The target was an AsnC family transcriptional regulator from an unclassified Mesorhizobium.

Target sequence: MQGSRTARVPRPIFEGSITGVFVEVRLDHTAPHVFDRFAEAVAKAPEIIECHMVIGGFDYLVKARIADMATFQEFLQRVILPLPGVRETHRFASIGDVKPDALLPL

Starting nanobody, numbered sequentially along the chain: DVQLVESGGGSVQAGGSLRLSCAASGRISSDSIMAWFRQAPGKEREFVVAIILGSGSTSYADSVKGRFTISVDNAKDTVYLQMNSLKPEDTAVYYCAAFVLLPDGLSKRRYWGLGTQVTVSS

Co-folded model of the target and the binder:
Amino acid sequence: MQGSRTARVPRPIFEGSITGVFVEVRLDHTAPHVFDRFAEAVAKAPEIIECHMVIGGFDYLVKARIADMATFQEFLQRVILPLPGVRETHRFASIGDVKPDALLPL
Amino acid sequence: DVQLVESGGGSVQAGGSLRLSCAASGRISSDSIMAWFRQAPGKEREFVVAIILGSGSTSYADSVKGRFTISVDNAKDTVYLQMNSLKPEDTAVYYCAAFVLLPDGLSKRRYWGLGTQVTVSS
């Protein structure tokens, strides 16, 4: 017997065509209130699905969904770079889930 | 290293036009993004427009759509901002910016120019 009962969370119809992208963002710390202003702007950006303040080499880890990597530059230009104080970005994409989200009973 | 030099700022009456230039030196790749930001007295620096150099794809702030046009001369590594129908609220220091791909092929770093003043009087 499987030790737990689980249910699959329904997956999007276009699972293979939806790309999760992560962007590490470093802000210019010389501007006053830049972190508050950045956070306020992120809250208004629907393309950004997660944004975490981190400790380390970058200030924020941003998770977004884009149609494919070919549209990443347009996403960066339209959504990320206009945000307050953005000085540096570093991107990477998820190529697979090693441990997917918890499953729920059907 | 990247250096950016703006020119073309000045004073103009409302309704007038100005053309800003930004000459880039150093390594600028086709996937680099060139942009204009502006900062009015007492305000934060704000985004105006960006262009992806290789594709020519543009993105404009709503406040300037239809009045401002960005263009690029790849032969001279120069970006232009044509500003038409200028309003007093366009008065600001205009900064050229470049978001340049670093050697890791994954990071982009922003470089600023020194800025050029635009003053629009009524």

All structures and binding outcomes described here were computed rather than measured.

## Candidate 1: L106Y and R110Y

Both changes lay in the binder's CDR3. L106 had packed against target H90 and paired its backbone with R91, while R110 had formed a salt bridge with target D28 and bonded to the V86 and R87 backbone. When the tyrosines were introduced into the starting design, the initial reference, predicted binding was greatly weakened. No reliable pose emerged, so contacts could not explain the loss. The reference was retained.

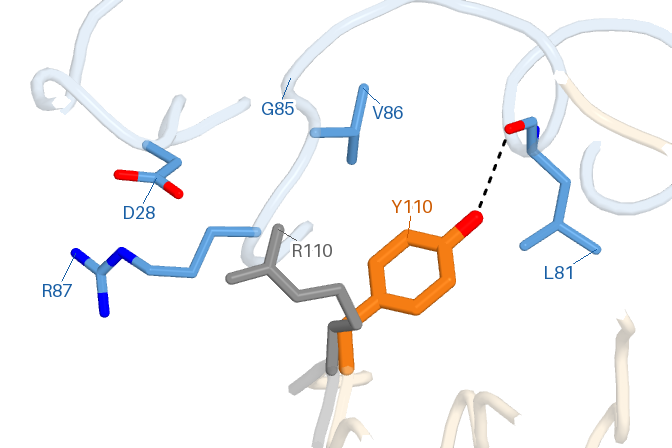
R110Y near target D28, V86 and R87, with the old side chain gray, the new one orange and target residues blue. The close-ups each come from a single predicted structure, whose polar contacts are dashed; some don't hold up in repeat predictions, and the text doesn't count them.

## Candidate 2: S59T and S107T

Binder S59, in CDR2, had rested against Q77 on a target helix, and S107, in CDR3, had touched and hydrogen-bonded to H90 on a target strand. Given these changes, the variant was expected to surpass the reference, and it became the new one. T59 reached both Q77 and R78, while T107 kept the H90 bond and packed against E88. The binder's I51 backbone also gained a bond to Q77. Threonine adds a methyl group while preserving the hydroxyl, which may have improved the fit at either site.

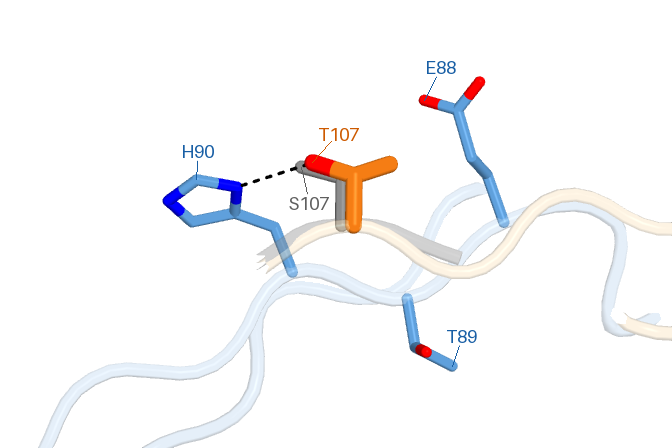
S107T beside target E88, T89 and H90.

## Candidate 3: K108Y

Binder K108 had bridged helix and strand, hydrogen-bonding to target Q73, lying against L76 and pairing its backbone with T89. This CDR3 change was predicted to strengthen binding greatly and was carried forward. Y108 preserved all these interactions. Elsewhere, binder I33 gained contact with L76, and binder R109 stopped packing against E88. A rigid ring probably covered the hydrophobic L76 better than a flexible, charged lysine, while still offering Q73 a polar tip.

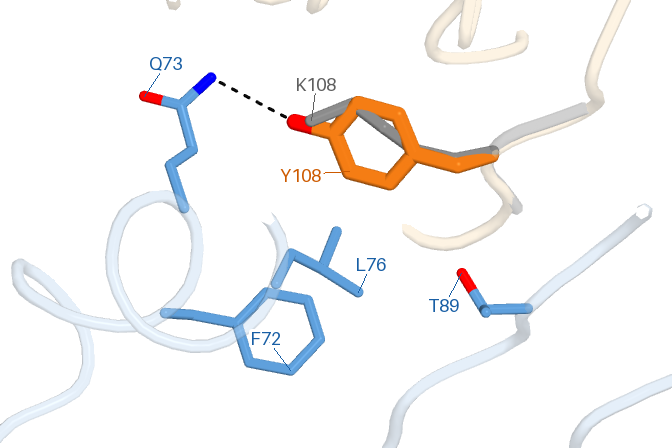
K108Y among target F72, Q73, L76 and T89.

## Candidate 4: L106T

In the reference, binder L106 lay against target H90 and R91 and paired with the R91 backbone. The L106T variant's predicted affinity was maintained, and the change was not adopted. Threonine gave up the H90 contact but kept both interactions with R91, suggesting that leucine's hydrophobic bulk was dispensable.

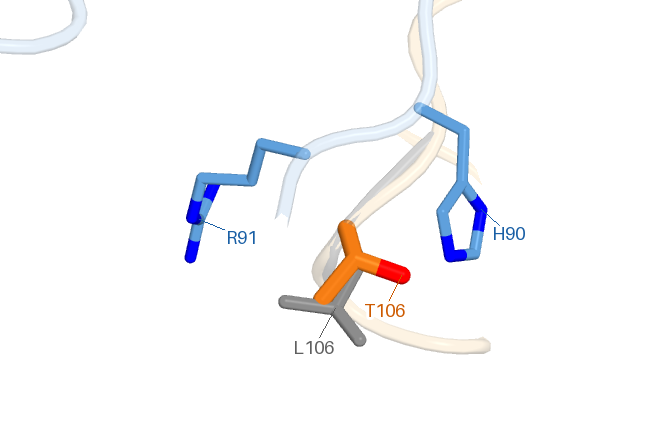
L106T beside target H90 and R91.

## Candidate 5: S57H and T59H

In CDR2, S57 had hydrogen-bonded to target E74 and Q77, and T59 had bonded to Q77 and packed against Q77 and R78. When both histidines were introduced, modelled binding was essentially unchanged, and the reference stood. H57 touched E74 and bonded to Q77 through its backbone, while H59 kept only the packing. Ring contacts and a new bond from the binder's A50 backbone to Q77 may have offset the lost hydroxyl bonds.

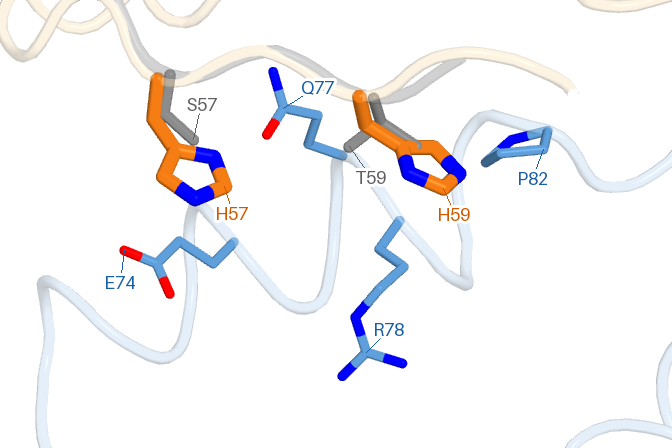
S57H and T59H near target E74, Q77, R78 and P82.

## Candidate 6: F99Y and Y108W

In CDR3, F99 had touched target L81, and Y108 had engaged Q73, L76 and T89. Given these changes, the variant was expected to fall short of the reference and was set aside. Y99 added contacts with L76 and V86 and hydrogen bonds to T89. W108 reached F72 but lost the bond to Q73, and the bonds from binder D31 to Q73 and binder S57 to E74 also disappeared. Enlarging both rings may have disturbed the polar fit along the helix, although neither change was tested alone.

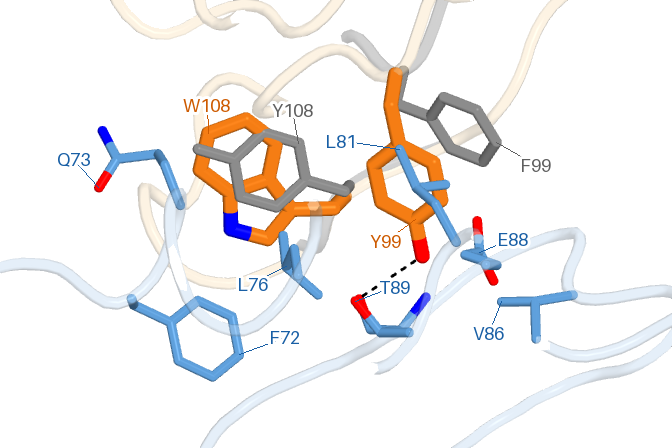
F99Y and Y108W among target F72, Q73, L76, L81, V86 and T89.

## Candidate 7: R110L

Binder R110 had formed a salt bridge with target D28, bonded to the V86 backbone, and both packed and paired with R87. This CDR3 change was predicted to leave binding about as it was, and arginine was kept. Leucine lost the D28 and V86 interactions but retained R87 and reached L81. Binder F47 also gained contact with L81, and binder F99 with L76 and T89. Hydrophobic packing apparently compensated for the missing charge pair.

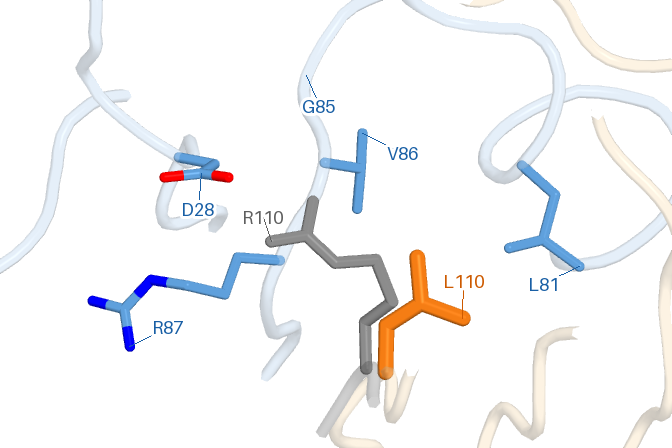
R110L near target D28, L81, V86 and R87.

## Candidate 8: L106G and Y108F

Binder L106 had packed against target H90 and R91, and Y108 had hydrogen-bonded to Q73 while covering L76. The double variant's predicted affinity decreased, so the reference remained. Both positions kept their backbone pairing. G106 gained a backbone bond to H90 but had no side chain to pack, and F108 touched F72, Q73 and L76 without bonding to Q73. The missing hydroxyl, the flexibility of glycine, or both could have been responsible.

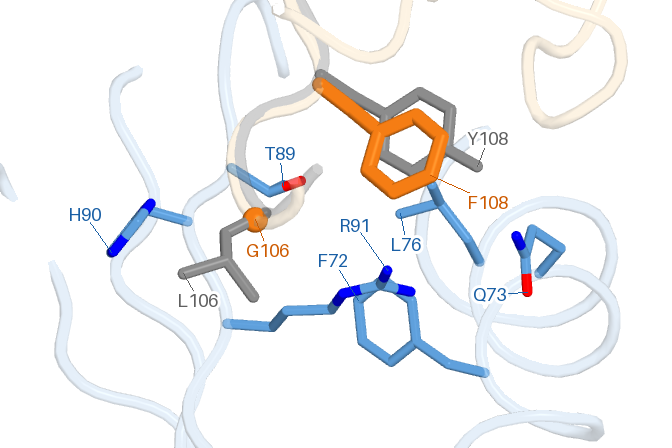
L106G and Y108F near target F72, Q73, L76, T89, H90 and R91.

## Candidate 9: I33H and L106N

I33, in CDR1, had packed against target L76 and L81, and L106, in CDR3, against H90 and R91. When these changes were introduced, predicted binding improved, and the variant became the reference. H33 left L76 but kept L81 and hydrogen-bonded to both Q73 and Q77. N106 added a hydrogen bond to R91 alongside the backbone pairing, while binder S57 lost a bond to Q77. Polar side chains plausibly suited these glutamine and arginine partners better, though the two contributions could not be separated.

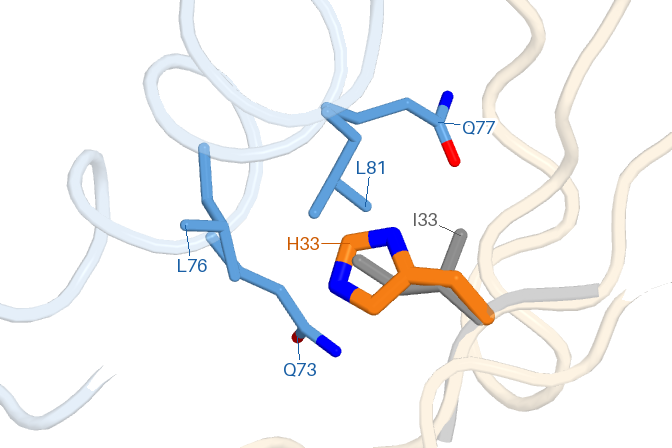
I33H among target Q73, L76, Q77 and L81.

## Candidate 10: D31Y and Y108E

D31, in CDR1, had bonded to target Q73 through its backbone, and Y108, in CDR3, had engaged Q73, L76 and T89. Given these changes, the variant was expected to fall far short of the reference and was discarded. Y31 made no stable contact. E108 kept the T89 pairing but left the helix for a salt bridge with R91. The bonds from binder H33 to Q73 and binder N106 to R91 were lost too. The new charge pair probably could not make up for uncovering L76 and dismantling the bonds around Q73.

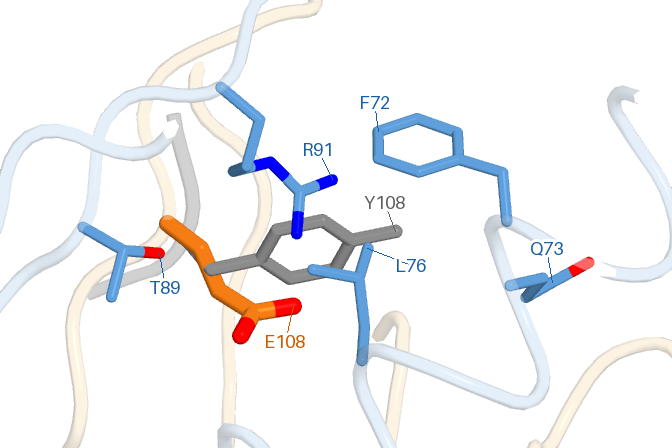
Y108E near target F72, Q73, L76, T89 and R91.

## Candidate 11: S57R and N106H

Binder S57 had hydrogen-bonded to target E74 and, through its backbone, to Q77, while N106 had bonded to and packed against R91. These CDR2 and CDR3 changes left predicted binding much the same and were not kept. R57 formed a salt bridge with E74, and H106 reproduced the asparagine's interactions. Exchanging a hydrogen bond for a salt bridge may have gained little because burying charges costs hydration.

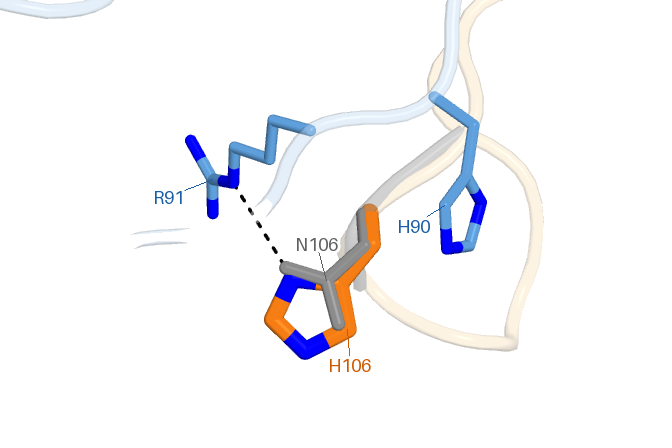
N106H beside target H90 and R91.

## Candidate 12: A50N and R110W

A50, in CDR2, had touched target Q77, and R110, in CDR3, had engaged D28, V86 and R87. The variant's predicted affinity decreased sharply, and the reference was retained. N50 contacted Q77 and L81, while W110 packed against L81, V86 and R87 without the D28 salt bridge. Binder H33 and I51 lost their bonds to Q77, although S57 regained one. Since leucine at 110 had tolerated losing the salt bridge, crowding around Q77 and L81 by either larger residue seemed the likelier cause.

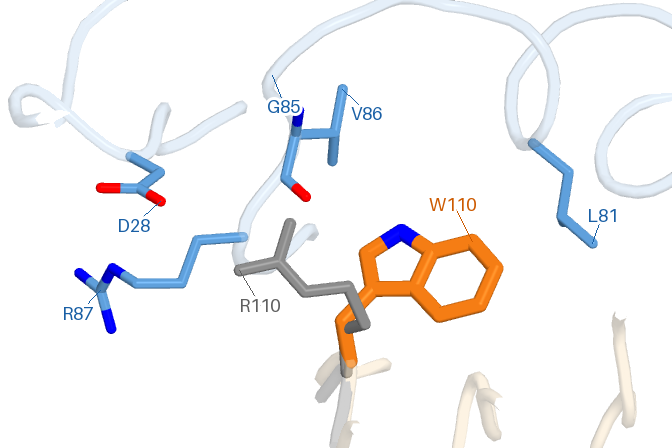
R110W near target D28, L81, V86 and R87.

## Candidate 13: I51Y

I51, in CDR2, had contacted the target only through a backbone bond to Q77. When tyrosine was introduced, modelled binding was essentially unchanged, and isoleucine stayed. Y51 made the same bond and nothing more, as would be expected of a side chain facing away from the target.

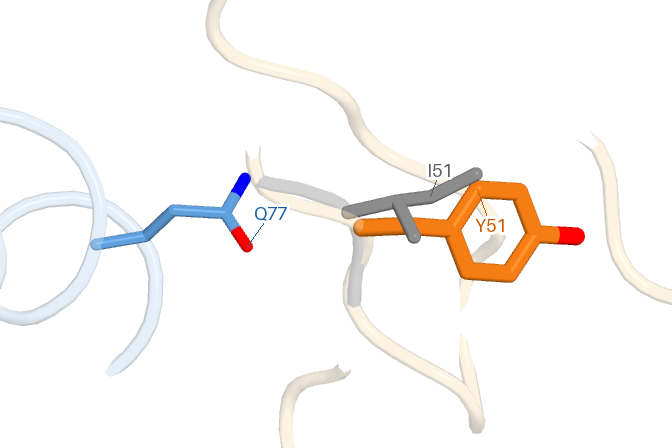
I51Y beside target Q77.

## Candidate 14: D31E and G105F

Binder D31, in CDR1, and G105, in CDR3, had made backbone bonds to target Q73 and R91, respectively. Given these changes, the variant was expected to equal the reference, which remained in place. Both bonds survived, and F105 additionally touched P10 and R11 near the target's N-terminus. That segment may have been too mobile to reward the extra packing.

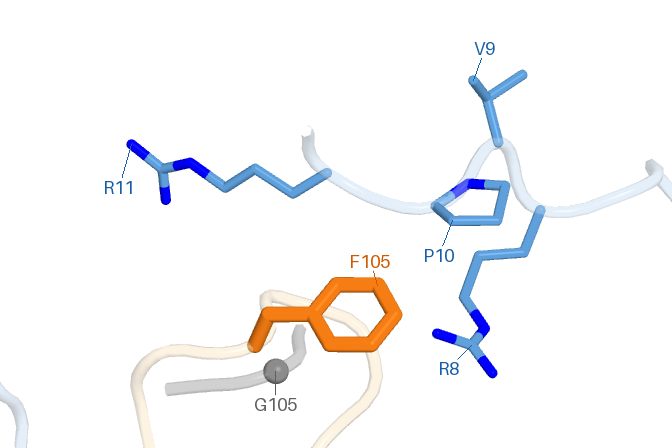
G105F near target R8, V9, P10 and R11.

## Candidate 15: I52Q and T58H

Binder I52 had packed against target Q73, E74 and Q77 and made a backbone bond to Q77, whereas T58 had only grazed Q77. These CDR2 changes were predicted to leave binding about level and were not adopted. Q52 traded the isoleucine's contacts for a hydrogen bond to Q73, and H58 stayed peripheral. Binder D31 and I51 lost their backbone bonds, while T59 gained one to Q77. The contacts did not explain why these losses cost so little.

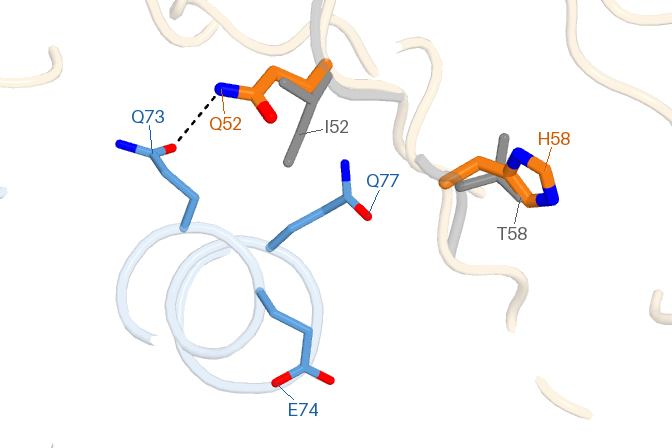
I52Q and T58H near target Q73, E74 and Q77.

## Candidate 16: S57T and T107S

S57, in CDR2, had bonded to target E74 and Q77, and T107, in CDR3, had touched E88 and bonded to H90. The variant's predicted affinity was maintained, leaving the reference unchanged. T57 packed against E74 instead of bonding to it, S107 kept the H90 bond, and binder I52 no longer packed against Q77. Either small hydroxyl residue appeared adequate at 107, unless the two changes offset each other.

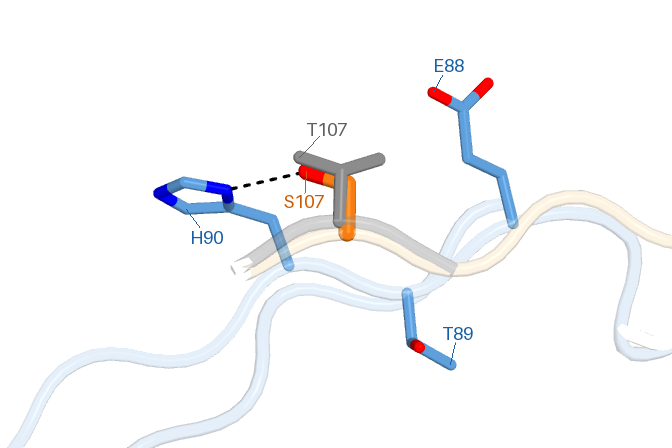
T107S beside target E88, T89 and H90.

## Resulting design and target preferences

The best design was candidate 9, which carried I33H, S59T, L106N, S107T and K108Y. It had a confidently modelled interface and was predicted to bind far better than the starting nanobody.

Final sequence: DVQLVESGGGSVQAGGSLRLSCAASGRISSDSHMAWFRQAPGKEREFVVAIILGSGSTTYADSVKGRFTISVDNAKDTVYLQMNSLKPEDTAVYYCAAFVLLPDGNTYRRYWGLGTQVTVSS

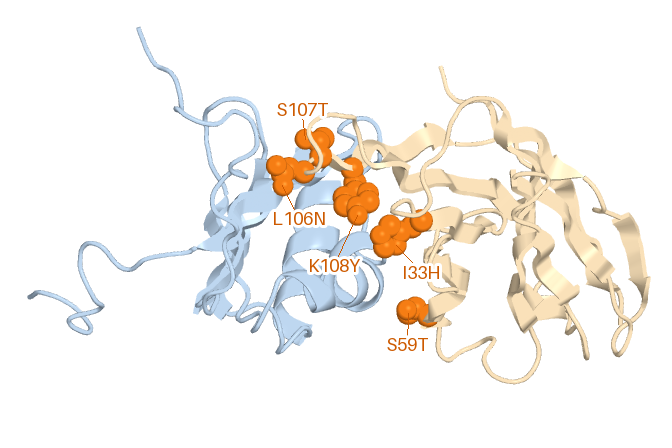
The whole final complex, with the target pale blue, the binder pale orange and side chains differing from the start shown as orange spheres.

The predictions favored a binder that paired CDR3 with the target's R87–R91 strand while covering the helical face from Q73 to L81. The clearest preference was tyrosine at binder position 108, combining a ring against L76 with a hydrogen bond to Q73. Variants with phenylalanine, tryptophan or glutamate there lacked that bond and fared worse, though each carried a second change.

Along the strand, the models favored asparagine or histidine at binder 106 facing R91, threonine or serine at 107 facing H90, and arginine or leucine at 110. On the helix, they favored polar partners for Q73 and Q77, with H33 and T59 each arriving in a successful pair. Binder positions 51, 57, 58 and 105 tolerated the substitutions tried. The framework contacts of E44 with target R37 and F47 with target P82 persisted, as did the salt bridge from binder R109 to target E88, but these residues were never varied.

The predictions argued for caution with large aromatics at binder 110, glycine or tyrosine at 106, tyrosine at 31 or 99, and asparagine at 50, all seen only in unfavorable pairs. Above all, they disfavored adding contacts at the cost of covering L76 or of the combined hydrogen-bond network around Q73 and Q77.